Mutating a minibinder against an ABC transporter domain

The surface this binder covered was a stretch of loops and short helices, where leucines and other nonpolar side chains lay among several arginines. It belonged to an ABC transporter domain-containing protein from Eubacteriales. The binder was a helical miniprotein of 68 residues.

Target sequence: MIGFEKVSFSYPEREVIRDFSLVIPPGARIALMGPSGCGKTTLLRLLMGLERPAAGKITDPPRPVAAVFQEDRLLSHKTVLQNAALAAHREKEAAALLGRLGLCDVLAEYPAALSGGMKRRVAIVRALCTPAPLLALDEPFNGLDGQAKRQAAALILSEWTGAILLVTHLEEEAALLGAQIVPLKAL

Starting binder sequence: SRFKELLRRMAEEFAEMVERGEDDFLPIFASYAMAEELFKVGEEVFKVEKDREKLLELLRRLAREASQ

The predicted pose of the binder on its target:
Amino acid sequence: MIGFEKVSFSYPEREVIRDFSLVIPPGARIALMGPSGCGKTTLLRLLMGLERPAAGKITDPPRPVAAVFQEDRLLSHKTVLQNAALAAHREKEAAALLGRLGLCDVLAEYPAALSGGMKRRVAIVRALCTPAPLLALDEPFNGLDGQAKRQAAALILSEWTGAILLVTHLEEEAALLGAQIVPLKAL
Amino acid sequence: SRFKELLRRMAEEFAEMVERGEDDFLPIFASYAMAEELFKVGEEVFKVEKDREKLLELLRRLAREASQ
């Protein structure tokens, strides 16, 4: 099973994670919550292999991880549709999902033409079109108004069947995804 | 540096996958490339990702440069 086994992690002068364990069963929906600086994003980065644990290990590390980061990071030389279909080149599926988030009229546009909320929705569709055992969501709804947030959450629930690991500071976002809250404490 | 170690490990692993003809490296690479530190590398890879020879050349160069 995917998980953390007694994981610790430190920056050079600051311990961030101490002896953290969590099991993520197939299809589980988990929300990591806690105060700013408690290591929520660090745990995502450890799970993805972007950081190495100082102690402990990541069990059954997911390969790949479909991800929505705090920044959208769309490729400037590719269209909206090409960005959304990046990982698997399934453009018909990507176009359908983009349309469900109100983006059917911008499929041929480039990221520079999009608002921040539009870029966020493209990044969400890109993650949903990535074949992976885990969807990692790092503050995925920032920049979306309440209606757009509900639409994106509904799309995630209808289209994603694997595990979900959500990082959020808002309980209502965990509730929108039906995620079990795992509280974290700052060290 | 942690960035150079990550880049070296990533480039070596993905060059091996490309050599074996594995087409599933794109989802794995995409998860790394969208990370803050690797985004510029990702942009270069996705410019040549459909050209197997250029992709291998790029990945091997990145691994060598990261190893110094």
């Amino acid at each position: 099973m995917i998980g953390f086994e007694k994981v610790s992690f430190s920056y050079p002068e600051r311990e961030v994670i101490r002896d953290f364990s969590l099991v993520i069963p197939p299809g589980a929906r988990i929300a990591l919550m806690g105060p700013s600086g408690c290591g929520k994003t660090t745990l995502l980065r450890l799970l993805m292999g972007l950081e190495r644990p100082a102690a402990g290990k990541i069990t059954d590390p997911p390969r790949p991880v479909a991800a929505v980061f705090q920044e959208d990071r769309l490729l400037s030389h590719k269209t909206v549709l090409q960005n959304a279909a990046l990982a698997a080149h399934r453009e018909k599926e990507a176009a359908a999902l983009l349309g469900r988030l109100g983006l059917c009229d911008v499929l041929a546009e480039y990221p520079a033409a999009l608002s921040g909320g539009m870029k966020r929705r493209v990044a969400i569709v890109r993650a949903l079109c990535t074949p992976a055992p885990l969807l990692a969501l790092d503050e995925p709804f920032n920049g979306l108004d309440g209606q757009a947030k509900r639409q994106a959450a509904a799309l995630i629930l209808s289209e994603w069947t694997g595990a979900i690991l959500l990082v959020t500071h808002l309980e209502e976002e965990a509730a929108l995804l039906g995620a079990q809250i795992v509280p974290l404490k700052a060290l | 540096s942690r960035f150079k170690e990550l880049l070296r490990r990533m480039a070596e692993e993905f060059a091996e996958m490309v050599e074996r003809g594995e087409d599933d490296f794109l989802p794995i690479f995409a998860s790394y490339a969208m990370a803050e530190e690797l985004f510029k590398v990702g942009e270069e890879v996705f410019k040549v990702e459909k050209d197997r020879e250029k992709l291998l050349e790029l990945l091997r160069r990145l691994a060598r440069e990261a190893s110094q």

All structures and binding outcomes here were computer predictions, not measurements. Each design was made from, and compared with, the best one so far, called the parent sequence. Mutations were always in the binder.

The first design had asparagine in place of Arg2, serine in place of Glu5 and leucine in place of Phe46. Arg2 had formed a salt bridge with the target's Glu51, Glu5 had grazed its Arg52, and Phe46 had rested on its Leu75 and Leu86. Together, the mutations made the binder less sticky in the prediction. No reliable binding position emerged, and no single mutation could be blamed.

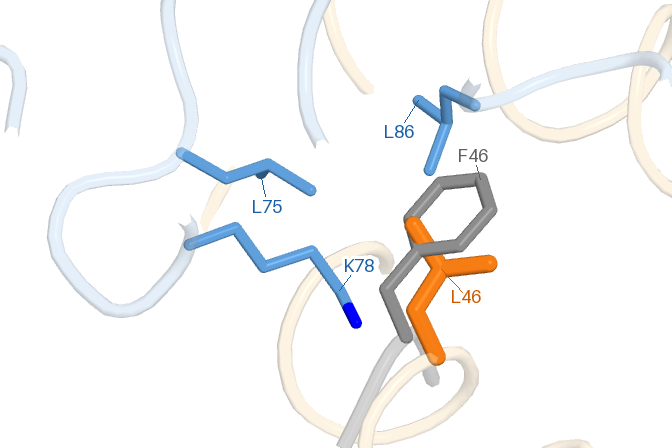
Leucine (orange) in place of Phe46 (gray), with the target's Leu75, Lys78 and Leu86 (blue). Dashes in these pictures mark polar contacts in a single prediction; the text counts only contacts that most of the models share.

Next came lysine in place of Pro27, glycine in place of Ala35 and proline in place of Phe46. The originals had touched the target's Pro64 and Pro131, its Leu50, and its Leu75 and Leu86, respectively. The modelled complex appeared far less stable than the parent's, and its arrangement was uncertain. Proline inside the third helix may have disrupted the backbone, though it was not tested alone.

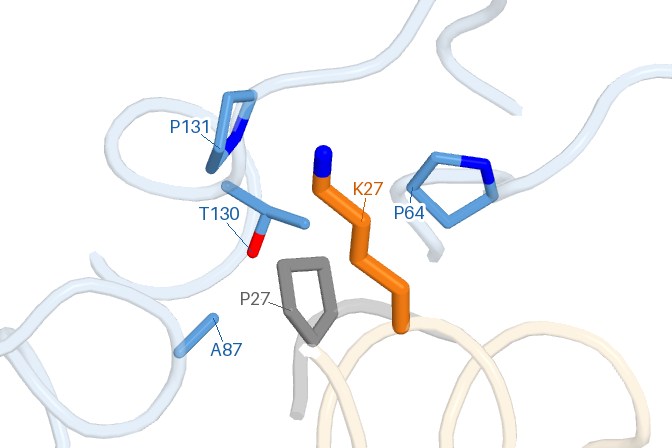
Lysine in place of Pro27, overlaid on the parent's pose, near the target's Pro64, Thr130 and Pro131.

Another design put phenylalanine in place of Ser31, a second-helix residue lying against the target's Val65. Predicted binding was diminished. The binder could not be placed with confidence, but a large ring may have fitted poorly where a small serine had been.

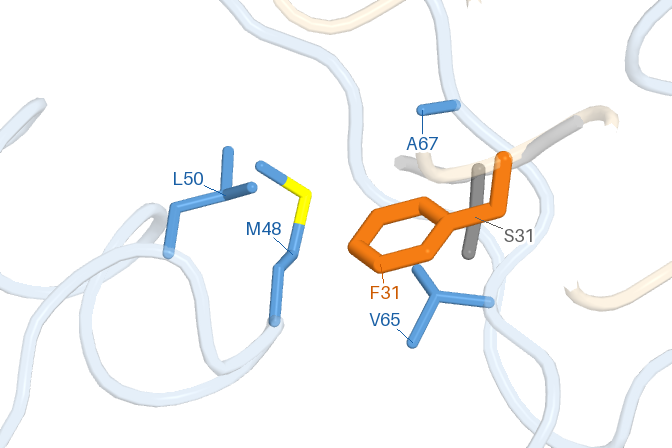
Phenylalanine in place of Ser31, with the target's Met48, Leu50 and Val65.

Glutamate then went in place of Met34, a loop residue that touched the target's Phe69, Arg73 and Arg126 and hydrogen-bonded to Arg73 through its own backbone. This rendered the binder much less potent in the model, with no dependable pose. In this parent, a charge may have been a poor substitute for methionine's nonpolar packing.

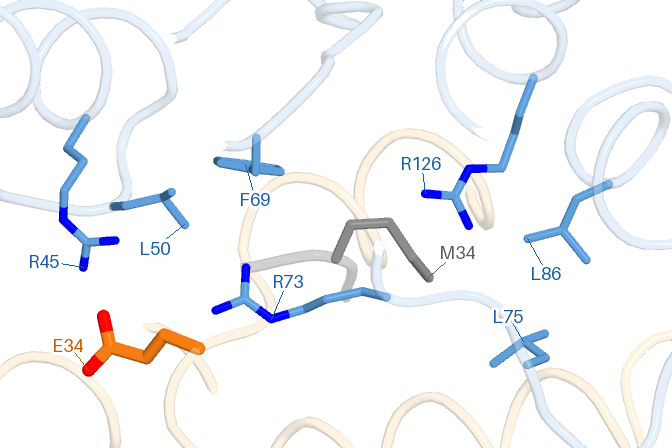
Glutamate in place of Met34, overlaid on the parent's pose, with the target's Phe69, Arg73 and Arg126.

The following design had asparagine in place of Asp24, a loop residue with no lasting hold on the target. The binder was predicted to be stickier, and this became the parent sequence. Asn24 made no consistent contact either, while the first helix lost contacts with the target's Gly49 and Leu50. The contacts did not explain the gain.

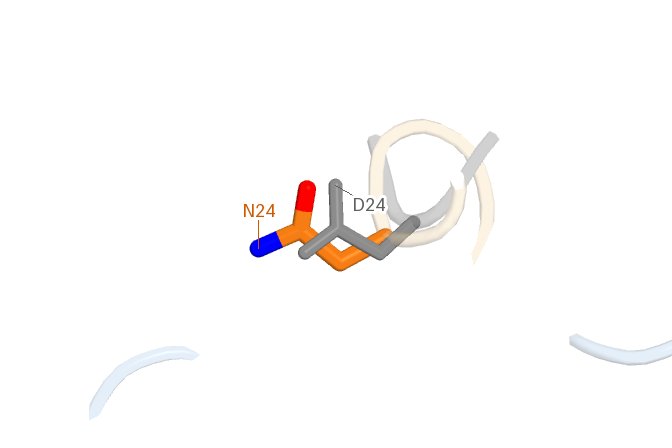
Asparagine in place of Asp24, with no target residue close enough to draw.

Then came asparagine in place of Ala35, which sat in a loop against the target's Leu50. The computed complex appeared more stable, and the mutation was kept. Asn35 only brushed the target's Leu50 and Arg73, but the binder shifted. Its first helix regained the lost contacts and Asn24 hydrogen-bonded to the backbone of the target's Ala87, although Pro27, Ser31 and Tyr32 each gave up a contact. The benefit probably came from this repositioning.

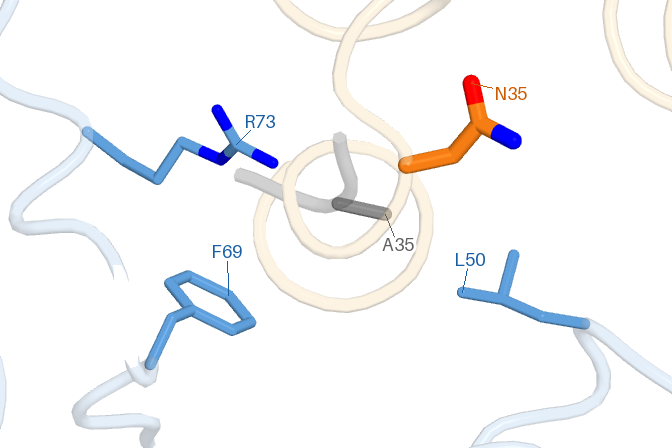
Asparagine in place of Ala35, with the target's Leu50, Phe69 and Arg73.

Phenylalanine in place of Ser31 was tried on this parent, where the serine leaned on the target's Met48. Modelled binding was diminished. The ring reached the target's Leu50, and a few contacts formed elsewhere, but the binder's Leu6 left Leu50 and its Asn24 and Pro27 let go of the target's Ala87. Accommodating the ring seemed to cost more than it returned.

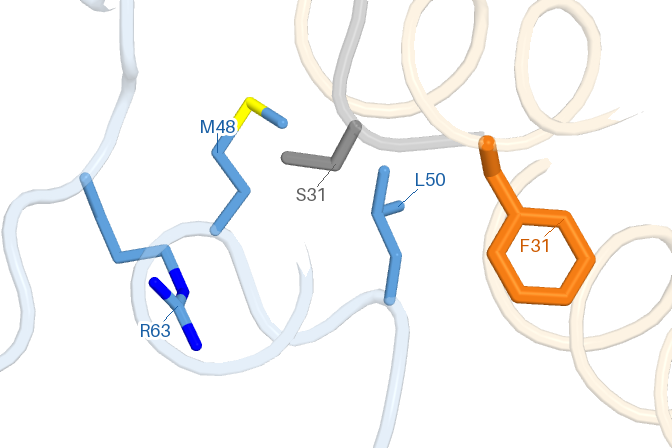
Phenylalanine in place of Ser31, with the target's Met48, Leu50 and Arg63.

The next mutation was proline in place of Glu36, which lay against the target's Arg73 at the start of the third helix. It left the binder far less potent by prediction. Proline still touched Arg73, but the binder moved, and its Leu26 came away from the target's Leu86 and Ala87. A stiffer backbone, or the loss of a negative charge beside arginine, may have been responsible.

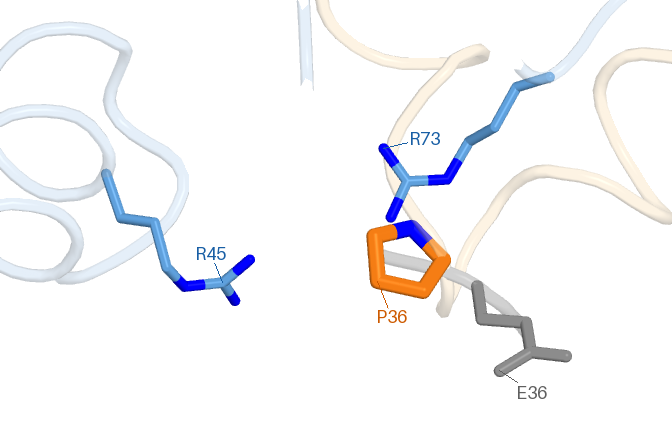
Proline in place of Glu36, with the target's Arg45 and Arg73.

One design placed methionine in place of Ala30, a second-helix residue that only just reached the target's Met48, Val65, Ala67 and Phe69. The binder came out stickier in the model, and this became the parent sequence. Met30 packed against the target's Phe69 and Arg126, and the binder's Tyr32 gained a hydrogen bond to the target's Arg63. The long, flexible side chain probably filled space that alanine had left empty.

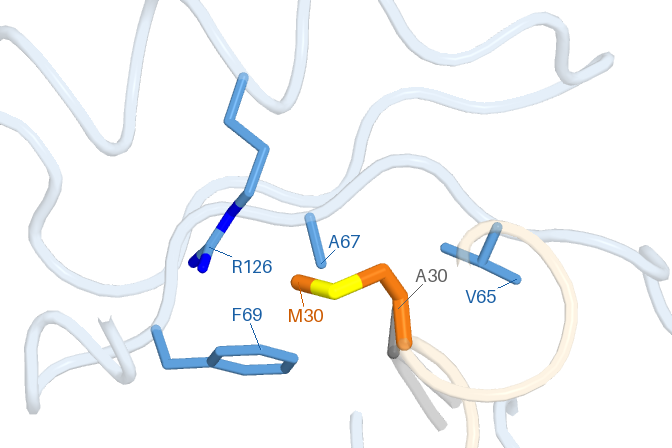
Methionine in place of Ala30, with the target's Val65, Ala67, Phe69 and Arg126.

Three second-helix mutations followed: valine in place of Leu26, tyrosine in place of Pro27 and valine in place of Ser31. On the target, Leu26 had covered Leu86, Ala87 and Arg126, Pro27 had met Pro64, Ala87 and Thr130, and Ser31 had made only glancing contacts. The predicted complex appeared much less stable, with no trustworthy arrangement. Reshaping so much of one helix face may have spoiled its fit.

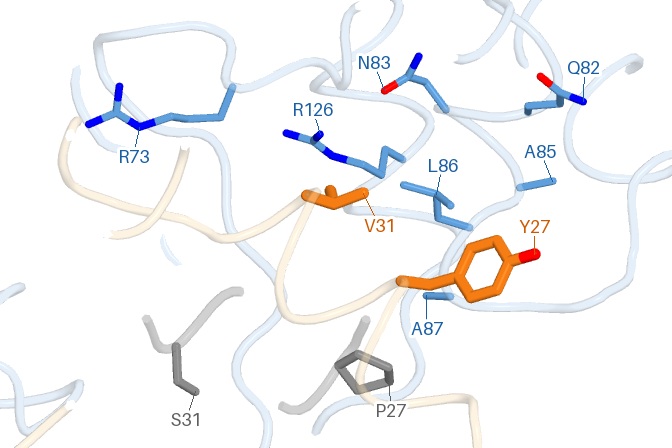
Tyrosine in place of Pro27 and valine in place of Ser31, overlaid on the parent's pose, with target residues including Leu86, Ala87 and Arg126.

Phenylalanine in place of Ser31 came up again, with the serine now skimming the target's Met48, Leu50, Arg63 and Val65. Computed binding was greatly diminished. The ring settled against Met48, Arg63 and Val65, but Arg63 lost both its salt bridge with the binder's Glu13 and its contact with the binder's Ile28. The ring apparently displaced more useful interactions.

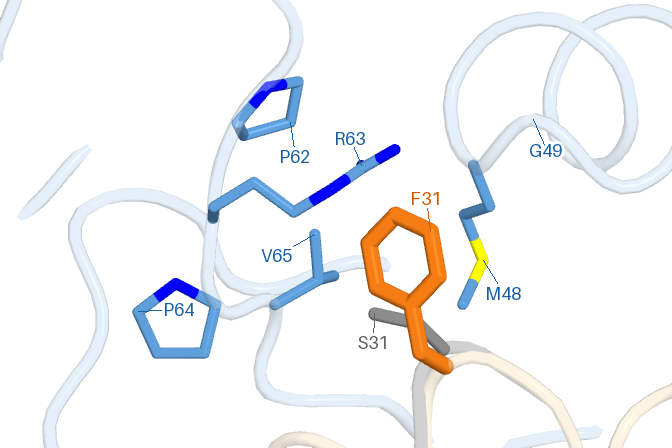
Phenylalanine in place of Ser31, with the target's Met48, Arg63 and Val65.

Another design combined valine in place of Glu5, aspartate in place of Glu43 and glutamate in place of Lys47. Glu5 had formed a salt bridge with the target's Arg52, Glu43 had touched its Leu75 and hydrogen-bonded to its Ser76, and Lys47 had lain against its His77. The binder was predicted to be far less potent and found no convincing position. Removing a charge pair, shortening a hydrogen-bonding side chain and reversing a charge could each have contributed.

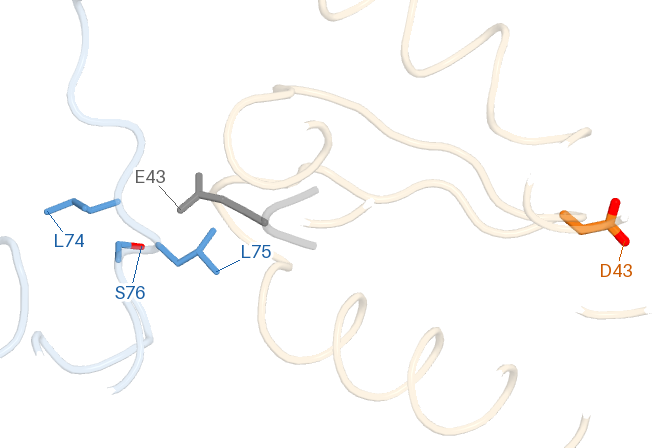
Aspartate in place of Glu43, overlaid on the parent's pose, with the target's Leu74, Leu75 and Ser76.

Glutamate in place of Met34 returned on a parent whose methionine nestled among the target's Leu44, Arg45, Met48, Leu50 and Phe69. The modelled binder was about as sticky as before, and the parent sequence stayed. Glu34 kept the backbone hydrogen bond to the target's Arg73 and formed a salt bridge with its Arg45, but no longer touched Leu44 or Met48. Unlike earlier, position 34 already lay against Arg45, so charge pairing could plausibly offset the lost packing.

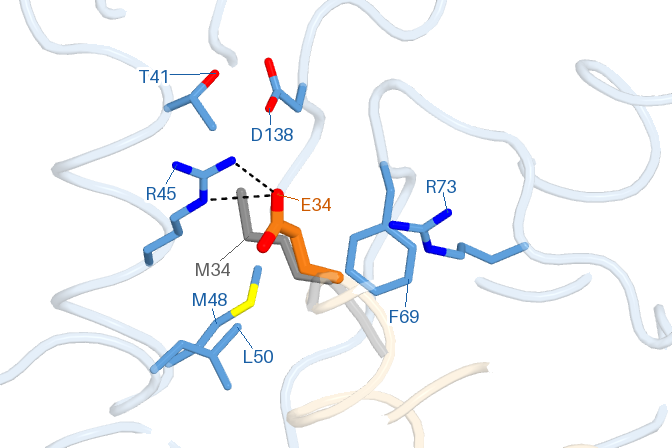
Glutamate in place of Met34, with the target's Arg45, Met48, Leu50, Phe69 and Arg73.

The next design had tyrosine in place of Arg2, alanine in place of Met17 and glutamate in place of Met34. Arg2 had hydrogen-bonded to the target's backbone at Gly49 and Leu50, close to the like charge of its Arg52. Met17 had no regular target contact, and Met34 sat as just described. The complex appeared more stable in the prediction, and all three mutations were carried forward. Tyr2 kept the bond to Gly49 and lay across the target's Leu50, Glu51 and Arg52, Glu34 paired with its Arg45, and Ala17 stayed clear. Since glutamate alone had changed little, trading repulsion for packing at position 2 was a plausible, though untested, explanation.

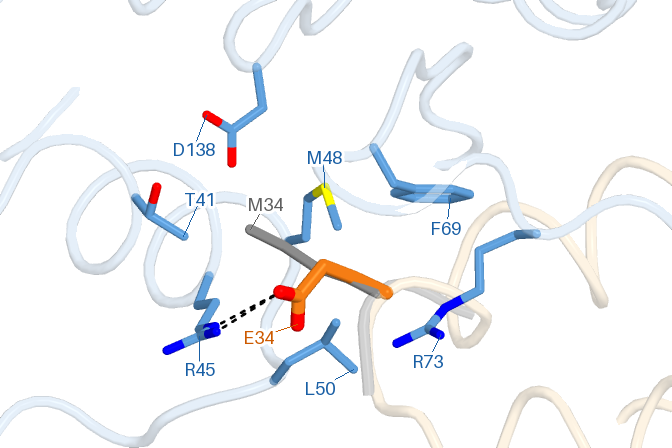
Glutamate in place of Met34, with the target's Arg45, Met48, Phe69 and Arg73.

This parent also received phenylalanine in place of Ser31, which lightly touched the target's Met48, Leu50 and Arg63 through Val65. Predicted binding was diminished. The ring merely grazed Leu50, while the binder's Pro27, Met30 and Glu34 lost contact with the target's Pro64, Ala127 and Met48, respectively. The extra bulk again seemed to unsettle its neighbors.

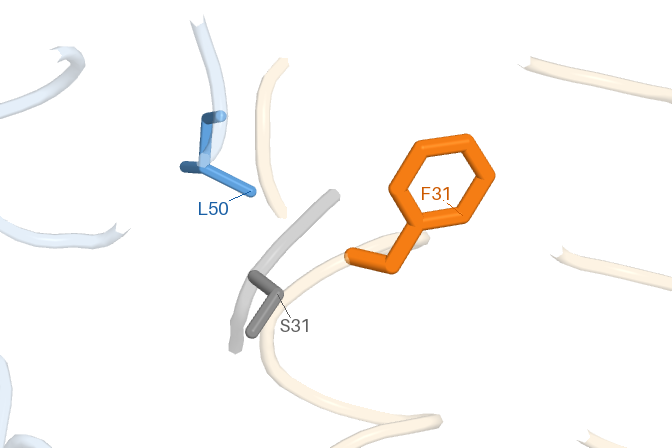
Phenylalanine in place of Ser31, with the parent overlaid on the new pose, near the target's Leu50.

Then came aspartate in place of the binder's Lys50, a loop residue with no persistent target contact. The binder's computed potency was about unchanged, and the mutation was not kept. Asp50 also stayed off the target, which probably explained why reversing the charge mattered little.

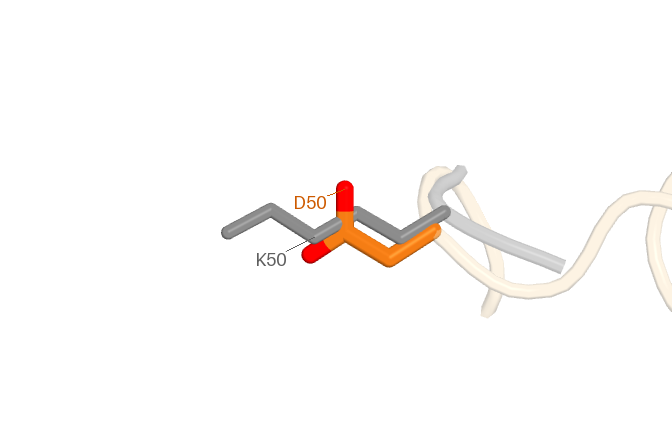
Aspartate in place of Lys50, with no target residue near enough to show.

A further design had valine in place of Leu26, phenylalanine in place of Ser31 and leucine in place of Gly42. Leu26 had touched the target's Leu86, Ala87, Arg126 and Thr130, Ser31 had its same faint contacts, and Gly42 had no stable ones. Predicted stickiness was about equal to the parent's, and the parent sequence stood. Val26 kept all those partners but Arg126, Phe31 met the target's Met48 and Arg63, and Leu42 did not engage the target. The accompanying mutations may have helped accommodate the ring or offset its cost.

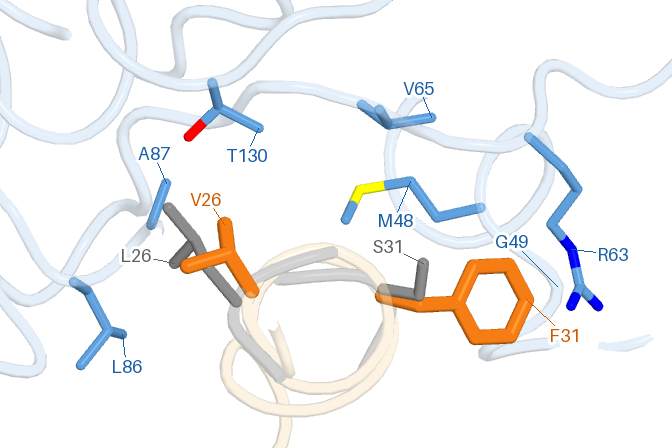
Valine in place of Leu26 and phenylalanine in place of Ser31, with the target's Met48, Arg63, Leu86, Ala87 and Thr130.

The best design overall carried Tyr2, Ala17, Asn24, Met30, Glu34 and Asn35. It was predicted to bind far better than the starting binder, with a confidently modelled interface.

Final binder sequence: SYFKELLRRMAEEFAEAVERGEDNFLPIFMSYAENEELFKVGEEVFKVEKDREKLLELLRRLAREASQ

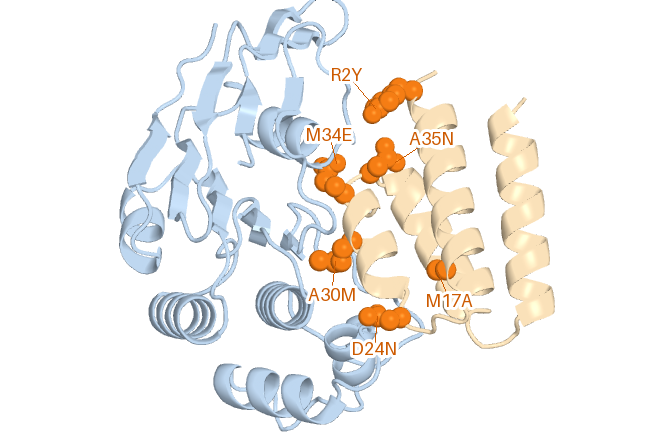
The final complex, with the target in pale blue, the binder in pale orange and the changed side chains as orange spheres.

The predictions favored a nonpolar center on the binder: a long, flexible Met30 against the target's Phe69 and Arg126, with Leu26, Phe29, Phe39 and Phe46 covering the patch around the target's Leu75 and Leu86. Around it, the binder's Glu5, Glu13, Glu34 and Glu49 paired with the target's Arg52, Arg63, Arg45 and Lys78, respectively, and Glu36 lay against its Arg73. The binder's aromatic Tyr2 and aliphatic Leu6 covered the target's Leu50. Many of these residues were never tested singly, whereas asparagine at binder positions 24 and 35 each helped in the model, apparently indirectly.

The predictions went against phenylalanine alone at binder position 31, where small serine fared better, and against proline at 36. Designs that replaced Pro27, Glu43 or Phe46 also lost ground, though always alongside other mutations. Glutamate at 34 was tolerated only in parents that already held that position against the target's Arg45.